The starting design is a nanobody set against a response regulator from Dongia deserti. Residues are numbered sequentially along each chain, not by an antibody scheme. All structures and changes in binding described here are computed predictions, not laboratory measurements.

Target: MVLAEHGRRIRVLVVDDDPGVAAITRQMAEQLGHVVESIGDSRLFVTAVVRFKPDVIIIDVLMPEVDGFELMQCLIDLDYTGHVVVMSGAENYPAMVASIAKAKGRMTVAALHKPFRLAELKAALGHAAGRGSSEG

Starting design: QVQLVETGGGLVQAGGSLRLSCATSGFTISRSYMGWYRQAPGKERELVASIASSGYTDYADSVKGRFTISRDNAKNTISLEMNSLKPDDTAVYYCNIVRYDHEAEDNWGQGTQVTVSS

The two are predicted to dock like this:
């Protein structure tokens, strides 16, 4: 087995109620060699985080049923210390990211504009893939 | 010293209902993310329902629509209403603070057995 393909394998949770975006994001993360789970229902979020134990959570903050800030508060309450990638197509993206970063304290946060390509996803995940220190 | 006492389990036929209760002491649950876990023989303990301090609830896909978690901050208790029970729900049920990663030294109660016969 080629070690480089899976040397920094991480666990990625995709949270997006758009099944097309979720499927593409999952496909790209799996192409990068990662273990991926996706959910479209934000009411499954906490149990998914605890059961799957993701190194990275990719969240579309503009979901109709749950405010993305509420999901970030859940992560704070869980004492999540991993990496969060905020997906957004919104024009006010820089202000939103800055607000989330100020609120987070213990998580690392990166941004991913939709639409995105594989290289952009790889860059967004690279912080967690490097931090995981699975290079043993 | 944190203590958690689960009650309300028992033997029930498939399709039946049970209500579990969790009495907590040694901390105030009003600011805690609380949840119900279950552990079937030979399996890992899994989170099945959670309730944030805000009242936001979350469920495992396997129990969604059948289980309802609630909290009573004044009584320092949480509850789990379990409806339409299936044999696959057979497990020991535990309550605890919900954490991203539980360590071996985490404080667990004895749990309460739920057995669902077909």
């Amino acid at each position: 087995m080629v070690l480089a393909e899976h040397g920094r394998r991480i666990r990625v949770l995709v949270v997006d109620d758009d099944p097309g975006v979720a499927a593409i994001t999952r496909q790209m993360a799996e192409q990068l060699g990662h273990v991926v789970e996706s959910i479209g229902d934000s009411r499954l979020f906490v149990t998914a985080v605890v059961r799957f134990k993701p190194d990275v959570i990719i969240i579309d903050v503009l979901m109709p049923e749950v405010d993305g800030f509420e999901l970030m508060q859940c992560l704070i309450d869980l004492d999540y210390t991993g990496h969060v990638v905020v997906m957004s197509g919104a024009e006010n993206y820089p202000a939103m990211v800055a607000s989330i970063a100020k609120a987070k304290g213990r998580m690392t946060v990166a941004a991913l504009h939709k639409p995105f390509r594989l290289a952009e996803l790889k860059a967004a995940l690279g912080h967690a893939a490097g931090r995981g220190s699975s290079e043993g | 010293q944190v203590q958690l006492v689960e009650t309300g389990g028992g033997l029930v036929q498939a399709g039946g209902s049970l209500r579990l209760s969790c009495a907590t002491s040694g901390f105030t649950i009003s600011r805690s993310y609380m949840g119900w876990y279950r552990q079937a023989p030979g399996k890992e303990r899994e989170l099945v329902a959670s309730i944030a301090s805000s009242g936001y609830t979350d469920y495992a896909d396997s129990v969604k629509g059948r289980f309802t978690i609630s909290r009573d901050n004044a009584k320092n208790t949480i509850s789990l209403e379990m409806n339409s029970l299936k044999p696959d729900d057979t497990a020991v049920y535990y309550c605890n603070i919900v954490r991203y990663d539980h360590e071996a030294e985490d404080n667990w109660g004895q749990g309460t057995q739920v057995t669902v016969s077909s």

The binder lies across two helical stretches of the target, around Arg43 to Arg51 and Cys74 to Leu78, and their adjoining loops. Its CDR2 runs along the first stretch, where Asp58 makes several hydrogen bonds. Tyr33 in CDR1 bridges the two, and Tyr100 in CDR3 reaches the loops. From the framework, Leu47 rests on the target's Thr47 and Val50, while Glu46 and Lys64 form salt bridges with its Arg51 and Asp41.

## Round 1: positions 33, 98 and 100

The binder takes histidine in place of Tyr33, leucine in place of Val98 and tryptophan in place of Tyr100. On the target, Tyr33 touches Val46, Cys74, Asp77 and Leu78, and Val98 touches Leu78. Tyr100 lies against Val49, Lys53 and Tyr80 and hydrogen-bonds to the backbones of Pro54 and Leu78.

The binder is now predicted to bind more readily, and this becomes the running best. The pose shifts: His33 keeps only the target's Val46, Leu98 moves to Val50, and Trp100 spreads over Lys53, Leu78, Tyr80 and Thr81. The binder gains a hydrogen bond from Ser50 and loses its Glu46 salt bridge. Larger hydrophobic side chains may fit better, but the three changes share the credit.

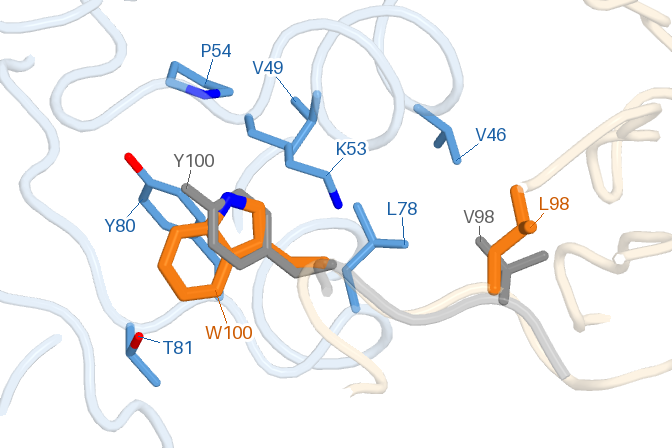
Tryptophan in place of Tyr100 and leucine in place of Val98, with old side chains gray, new ones orange and target residues, including Val46, Lys53 and Tyr80, blue. These views use one predicted model apiece and draw its polar contacts as dashes; a bond that most other predictions lack is treated as absent in the text.

## Round 2: positions 56 and 100

Leucine goes in place of Tyr56, which rests on the target's Arg43 and Leu44, and glycine in place of Trp100, which covers the loops around Lys53 and Tyr80.

The pair seems to hurt predicted binding and is dropped. No reliable pose emerges. Glycine removes the whole indole ring and loosens the backbone, a plausible cause, though the leucine may contribute.

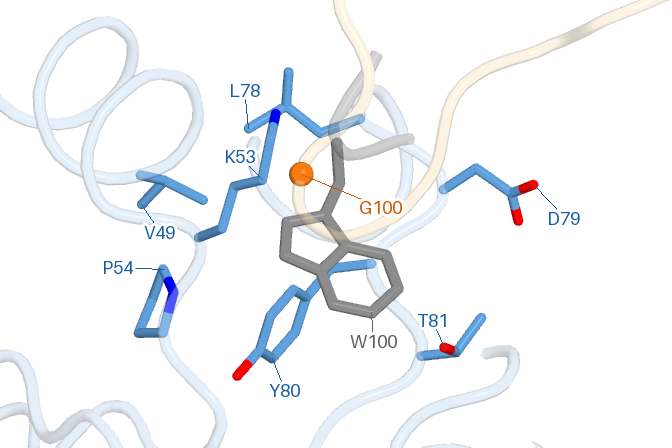
Glycine in place of Trp100, beside target Lys53, Leu78, Tyr80 and Thr81.

## Round 3: positions 58 and 98

This round puts asparagine in place of Asp58 and methionine in place of Leu98. Asp58 touches the target's Thr47 and forms a salt bridge with Arg51; Leu98 touches Val50.

If these changes were made, binding would probably be compromised, so neither is kept. In a shifted pose, Asn58 bonds to the target's Arg43 backbone and Met98 meets Val46. His33 gains contacts, but these apparently do not make up for the lost salt bridge and Val50 packing.

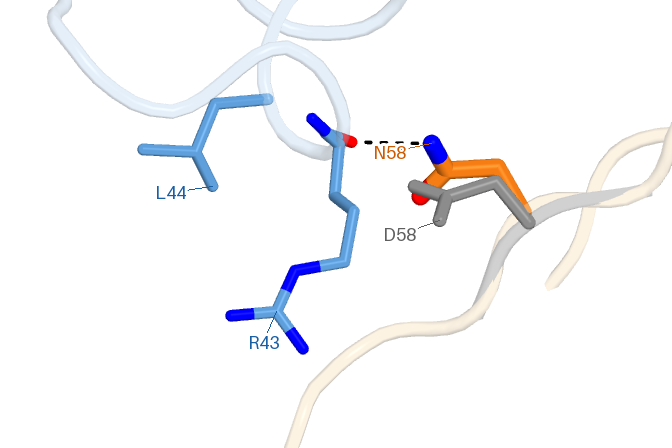
Asparagine in place of Asp58 near target Arg43 and Leu44, with the old binder laid onto the new pose.

## Round 4: positions 98 and 99

Valine returns in place of Leu98, the contact with target Val50, and glycine goes in place of Arg99, which only grazes the target's Val50 and Asp77 to Asp79.

The changes greatly weaken predicted binding and are discarded. The binder has no dependable placement. Since the starting design accommodates valine, suspicion falls on the glycine, which may make CDR3 too flexible.

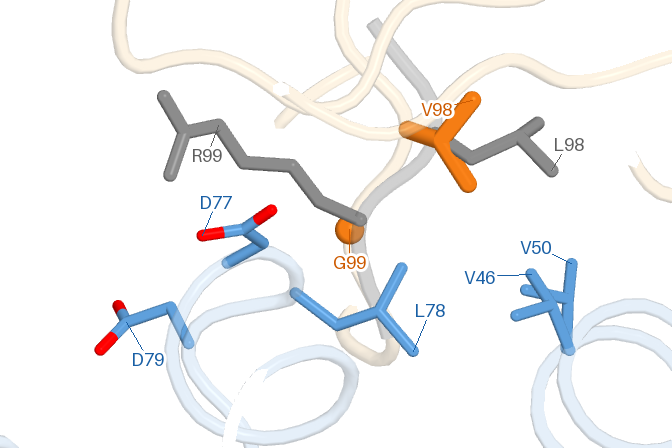
Valine in place of Leu98 and glycine in place of Arg99, near target Val50, Asp77 and Leu78.

## Round 5: positions 33, 56 and 99

The changes are arginine in place of His33, leucine in place of Tyr56 and histidine in place of Arg99. The old residues respectively touch the target's Val46, rest on Arg43 and Leu44, and skim the region around Asp77.

The predicted effect is unfavorable, and the running best stands. With the pose uncertain, contacts cannot identify the cause, although a long, charged arginine may sit poorly against target Val46.

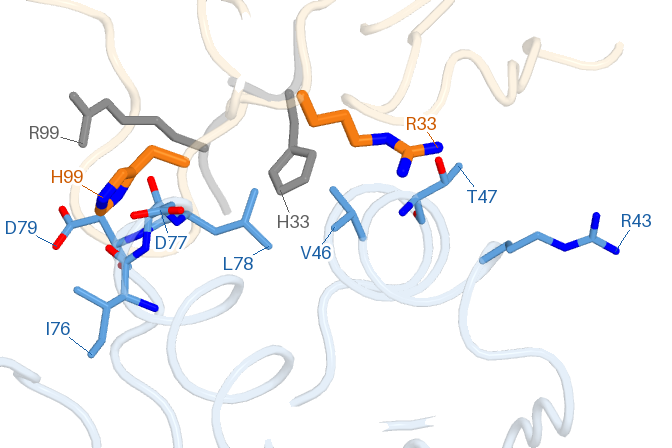
Arginine in place of His33 and histidine in place of Arg99, laid onto the earlier pose near target Val46 and Asp77.

## Round 6: positions 58 and 59

Arginine goes in place of Asp58, the partner of target Arg51, and phenylalanine in place of Tyr59, which brushes that same residue.

The binder is now expected to bind far less readily, and both changes are set aside. No convincing complex forms in the prediction. Turning an attraction to Arg51 into a repulsion is a likelier reason than removing the tyrosine's hydroxyl.

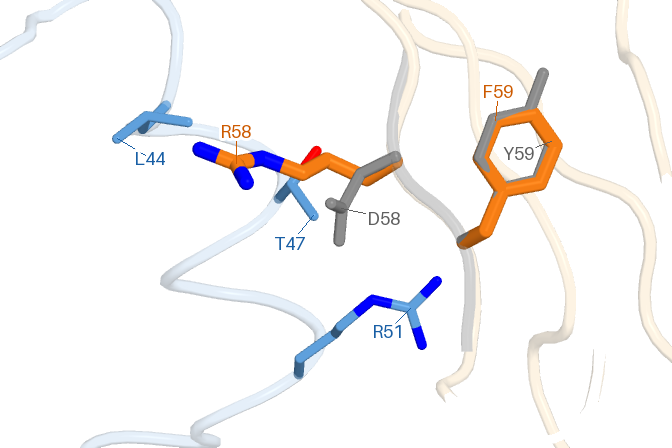
Arginine in place of Asp58 and phenylalanine in place of Tyr59, laid onto the earlier pose near target Thr47 and Arg51.

## Round 7: positions 50, 56 and 98

The binder takes arginine in place of Ser50, aspartate in place of Tyr56 and isoleucine in place of Leu98. Ser50 hydrogen-bonds to the target's Thr47, Tyr56 covers Arg43 and Leu44, and Leu98 meets Val50.

This set seems to hurt predicted binding badly and is not kept. The pose is unresolved. Arginine may crowd the space beside target Thr47, and aspartate offers little surface to Leu44.

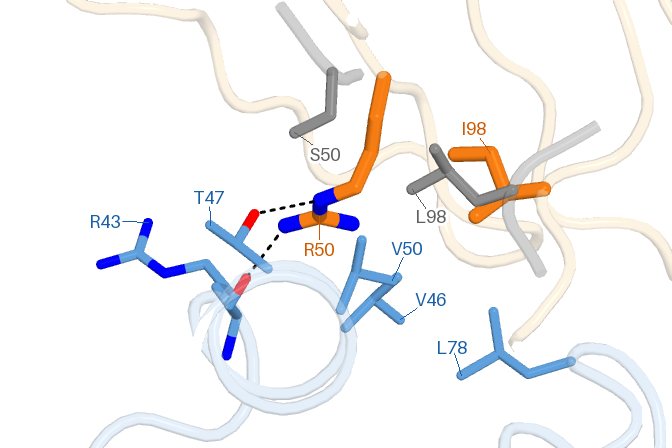
Isoleucine in place of Leu98 and arginine in place of Ser50, near target Val46, Thr47 and Val50.

## Round 8: positions 56 and 59

Leucine goes in place of Tyr56, over target Arg43 and Leu44, and valine in place of Tyr59, at the fringe of target Arg51.

With these changes, binding would probably be about the same, so the running best stays. Leu56 keeps only the target's Arg43, and Val59 makes no lasting contact. His33 gains the target's Cys74 and Asp77 while Trp100 loses two backbone hydrogen bonds, which may balance out. Leucine's tolerance here points toward the accompanying changes as the trouble in rounds 2 and 5.

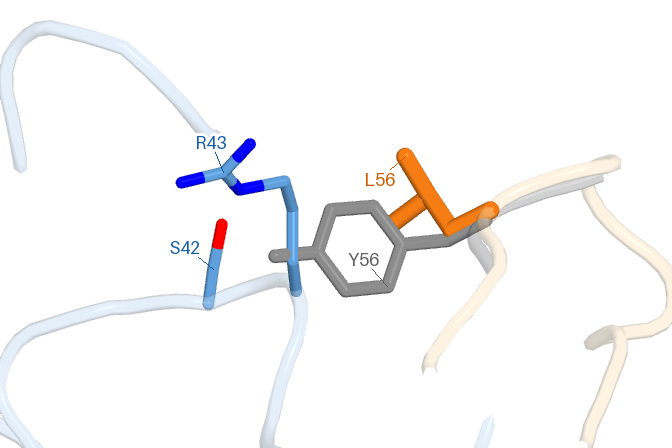
Leucine in place of Tyr56 near target Ser42 and Arg43, with the old binder laid onto the new pose.

## Round 9: position 52

The single change is valine in place of Ala52, a CDR2 residue with no consistent target contact.

It greatly strengthens predicted binding and gives the new running best. Val52 reaches the target's Val46, and His33 gains a hydrogen bond to Asp77. Trp100 trades its hydrogen bond to target Lys53 for one to the Pro54 backbone. The two added methyl groups probably fill a hydrophobic gap and help the neighboring loops settle.

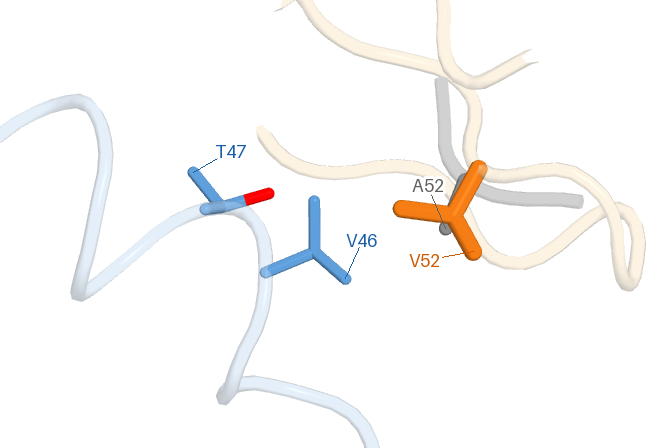
Valine in place of Ala52, beside target Val46 and Thr47.

## Round 10: positions 58, 59 and 105

This round puts histidine in place of Asp58, proline in place of Tyr59 and tyrosine in place of Glu105. Asp58 now rests only on the target's Thr47, Tyr59 skims Arg51, and Glu105 has no stable contact.

The predicted effect is neutral, and the changes are not adopted. His58 touches the target's Leu44 and Thr47 and hydrogen-bonds with Arg43 and Arg51, Pro59 stays peripheral, and Tyr105 bonds to target Asp79. These gains may merely offset the lost negative charge at 58 and a lost hydrogen bond from the binder's Leu47.

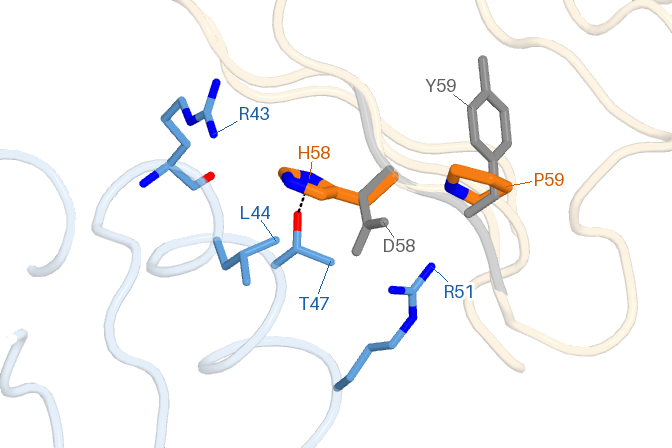
Histidine in place of Asp58 and proline in place of Tyr59, near target Arg43, Leu44, Thr47 and Arg51.

## Round 11: positions 33 and 100

Tyrosine returns in place of both His33 and Trp100. His33 touches the target's Val46 and bonds to Asp77, while Trp100 spans Val49, Lys53, Pro54, Tyr80 and Thr81.

The binder is now predicted to bind less readily, so histidine and tryptophan stay. Tyr33 reaches the target's Cys74 and Leu78 but loses Asp77. Tyr100 retains the backbone hydrogen bonds but loses target Val49 and Thr81. Either the missing polar bond or the smaller ring could explain the decline.

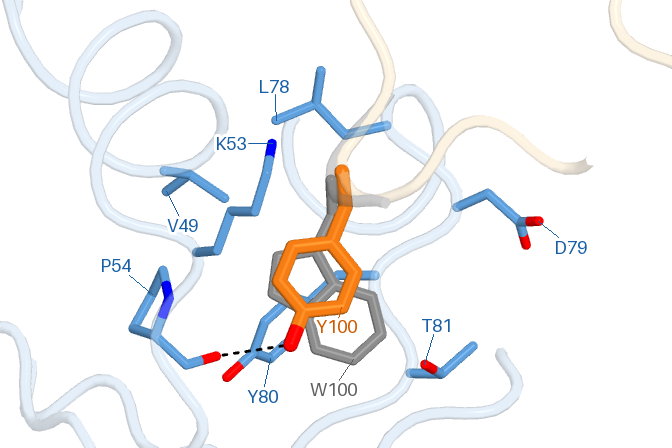
Tyrosine in place of Trp100, among target Val49, Lys53, Pro54, Tyr80 and Thr81.

## Round 12: positions 98 and 99

Serine goes in place of both Leu98, which touches target Val50, and Arg99, which now hydrogen-bonds to the backbone of target Asp77.

The pair seems very harmful to predicted binding and is dropped. The binder finds no trustworthy pose, perhaps because small polar side chains can neither cover Val50 nor reach as far as arginine.

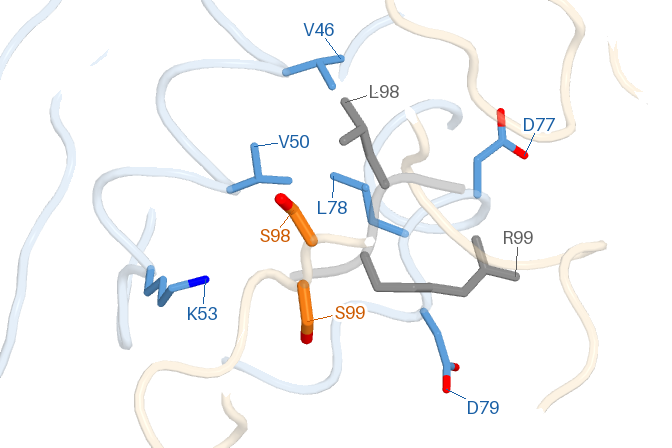
Serine in place of Leu98 and Arg99, near target Val50, Asp77 and Leu78.

## Round 13: position 58

Asparagine goes in place of Asp58, this time alone. The aspartate rests on target Thr47.

If this change were made, binding would probably suffer, so aspartate stays. Asn58 keeps the target's Thr47 and even hydrogen-bonds to Arg51, so the contacts do not explain the loss. Negative charge near Arg51 may help even without a steady salt bridge, with the histidine of round 10 perhaps compensated by extra contacts.

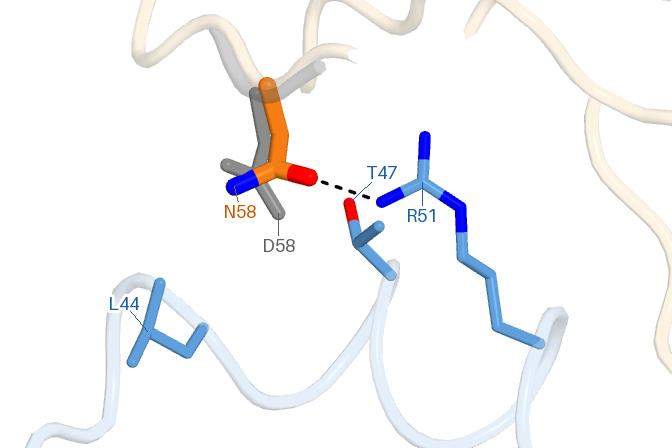
Asparagine in place of Asp58, near target Leu44, Thr47 and Arg51.

## Round 14: positions 50 and 56

The binder takes glycine in place of Ser50, which hydrogen-bonds to target Thr47, and phenylalanine in place of Tyr56, which lies on target Arg43 and Leu44.

Together they strengthen predicted binding and become the running best. Phe56 keeps both contacts, while Gly50 hardly meets the target. Asp58 gains a hydrogen bond to the target's Thr47 and recovers its salt bridge with Arg51. Removing the serine may make room for this, but neither change is tested alone.

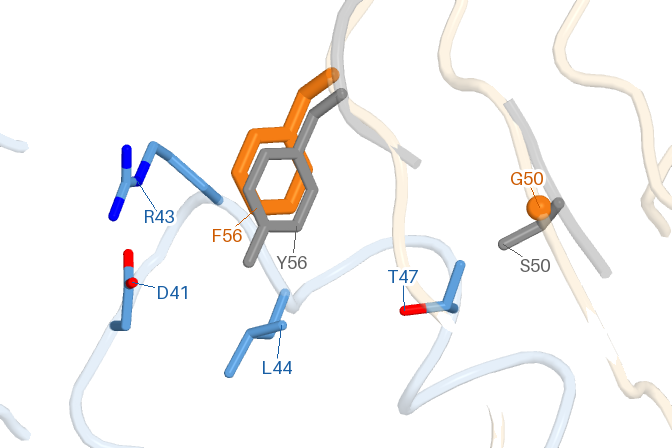
Phenylalanine in place of Tyr56 and glycine in place of Ser50, near target Arg43, Leu44 and Thr47.

## Round 15: position 105

Aspartate goes in place of Glu105, a CDR3 residue without a persistent target contact.

The predicted effect is neutral, and glutamate stays. Asp105 also makes no regular contact, so shortening the side chain while keeping its charge probably alters little.

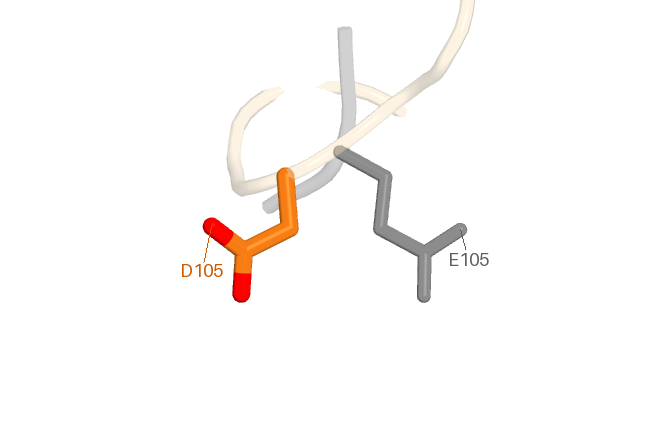
Aspartate in place of Glu105, with no target residue close enough to be drawn.

## What the target wants

The best design overall comes from round 14 and carries His33, Gly50, Val52, Phe56, Leu98 and Trp100. It has a confidently modelled interface and is predicted to bind far better than the start.

Final design: QVQLVETGGGLVQAGGSLRLSCATSGFTISRSHMGWYRQAPGKERELVAGIVSSGFTDYADSVKGRFTISRDNAKNTISLEMNSLKPDDTAVYYCNILRWDHEAEDNWGQGTQVTVSS

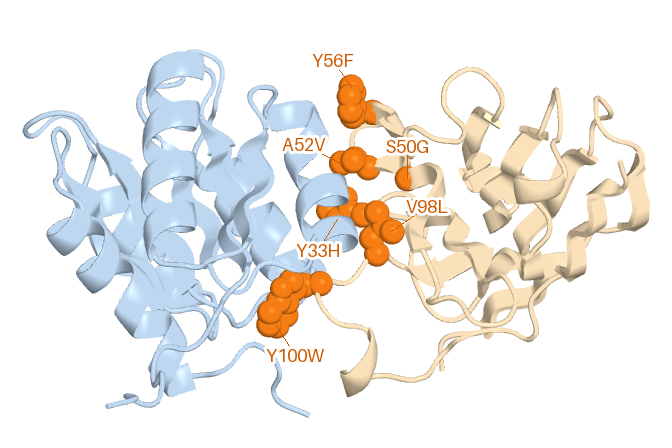
The final complex, with the target pale blue, the binder pale orange and side chains that differ from the start as orange spheres.

The predictions favor hydrophobic cover along the target's first helical stretch. Valine at binder position 52, against target Val46, is the one gain traced to a single change. The binder's Leu98, Tyr37 and Leu47 gather on target Val50, and Phe56 covers Arg43 and Leu44, where leucine also appears tolerable. At the target's loops, the predictions favor a broad aromatic ring such as Trp100.

The favored polar groups are histidine at binder position 33, facing target Asp77, and aspartate at 58, facing Thr47 and Arg51. Position 50 appears best kept small, while 59 and 105 seem permissive.

Asparagine at 58 lowers predicted binding on its own. The other cautions rest on combined changes: avoid arginine at 33, 50 or 58, aspartate at 56, serine at 98, glycine at 100, and replacing Arg99.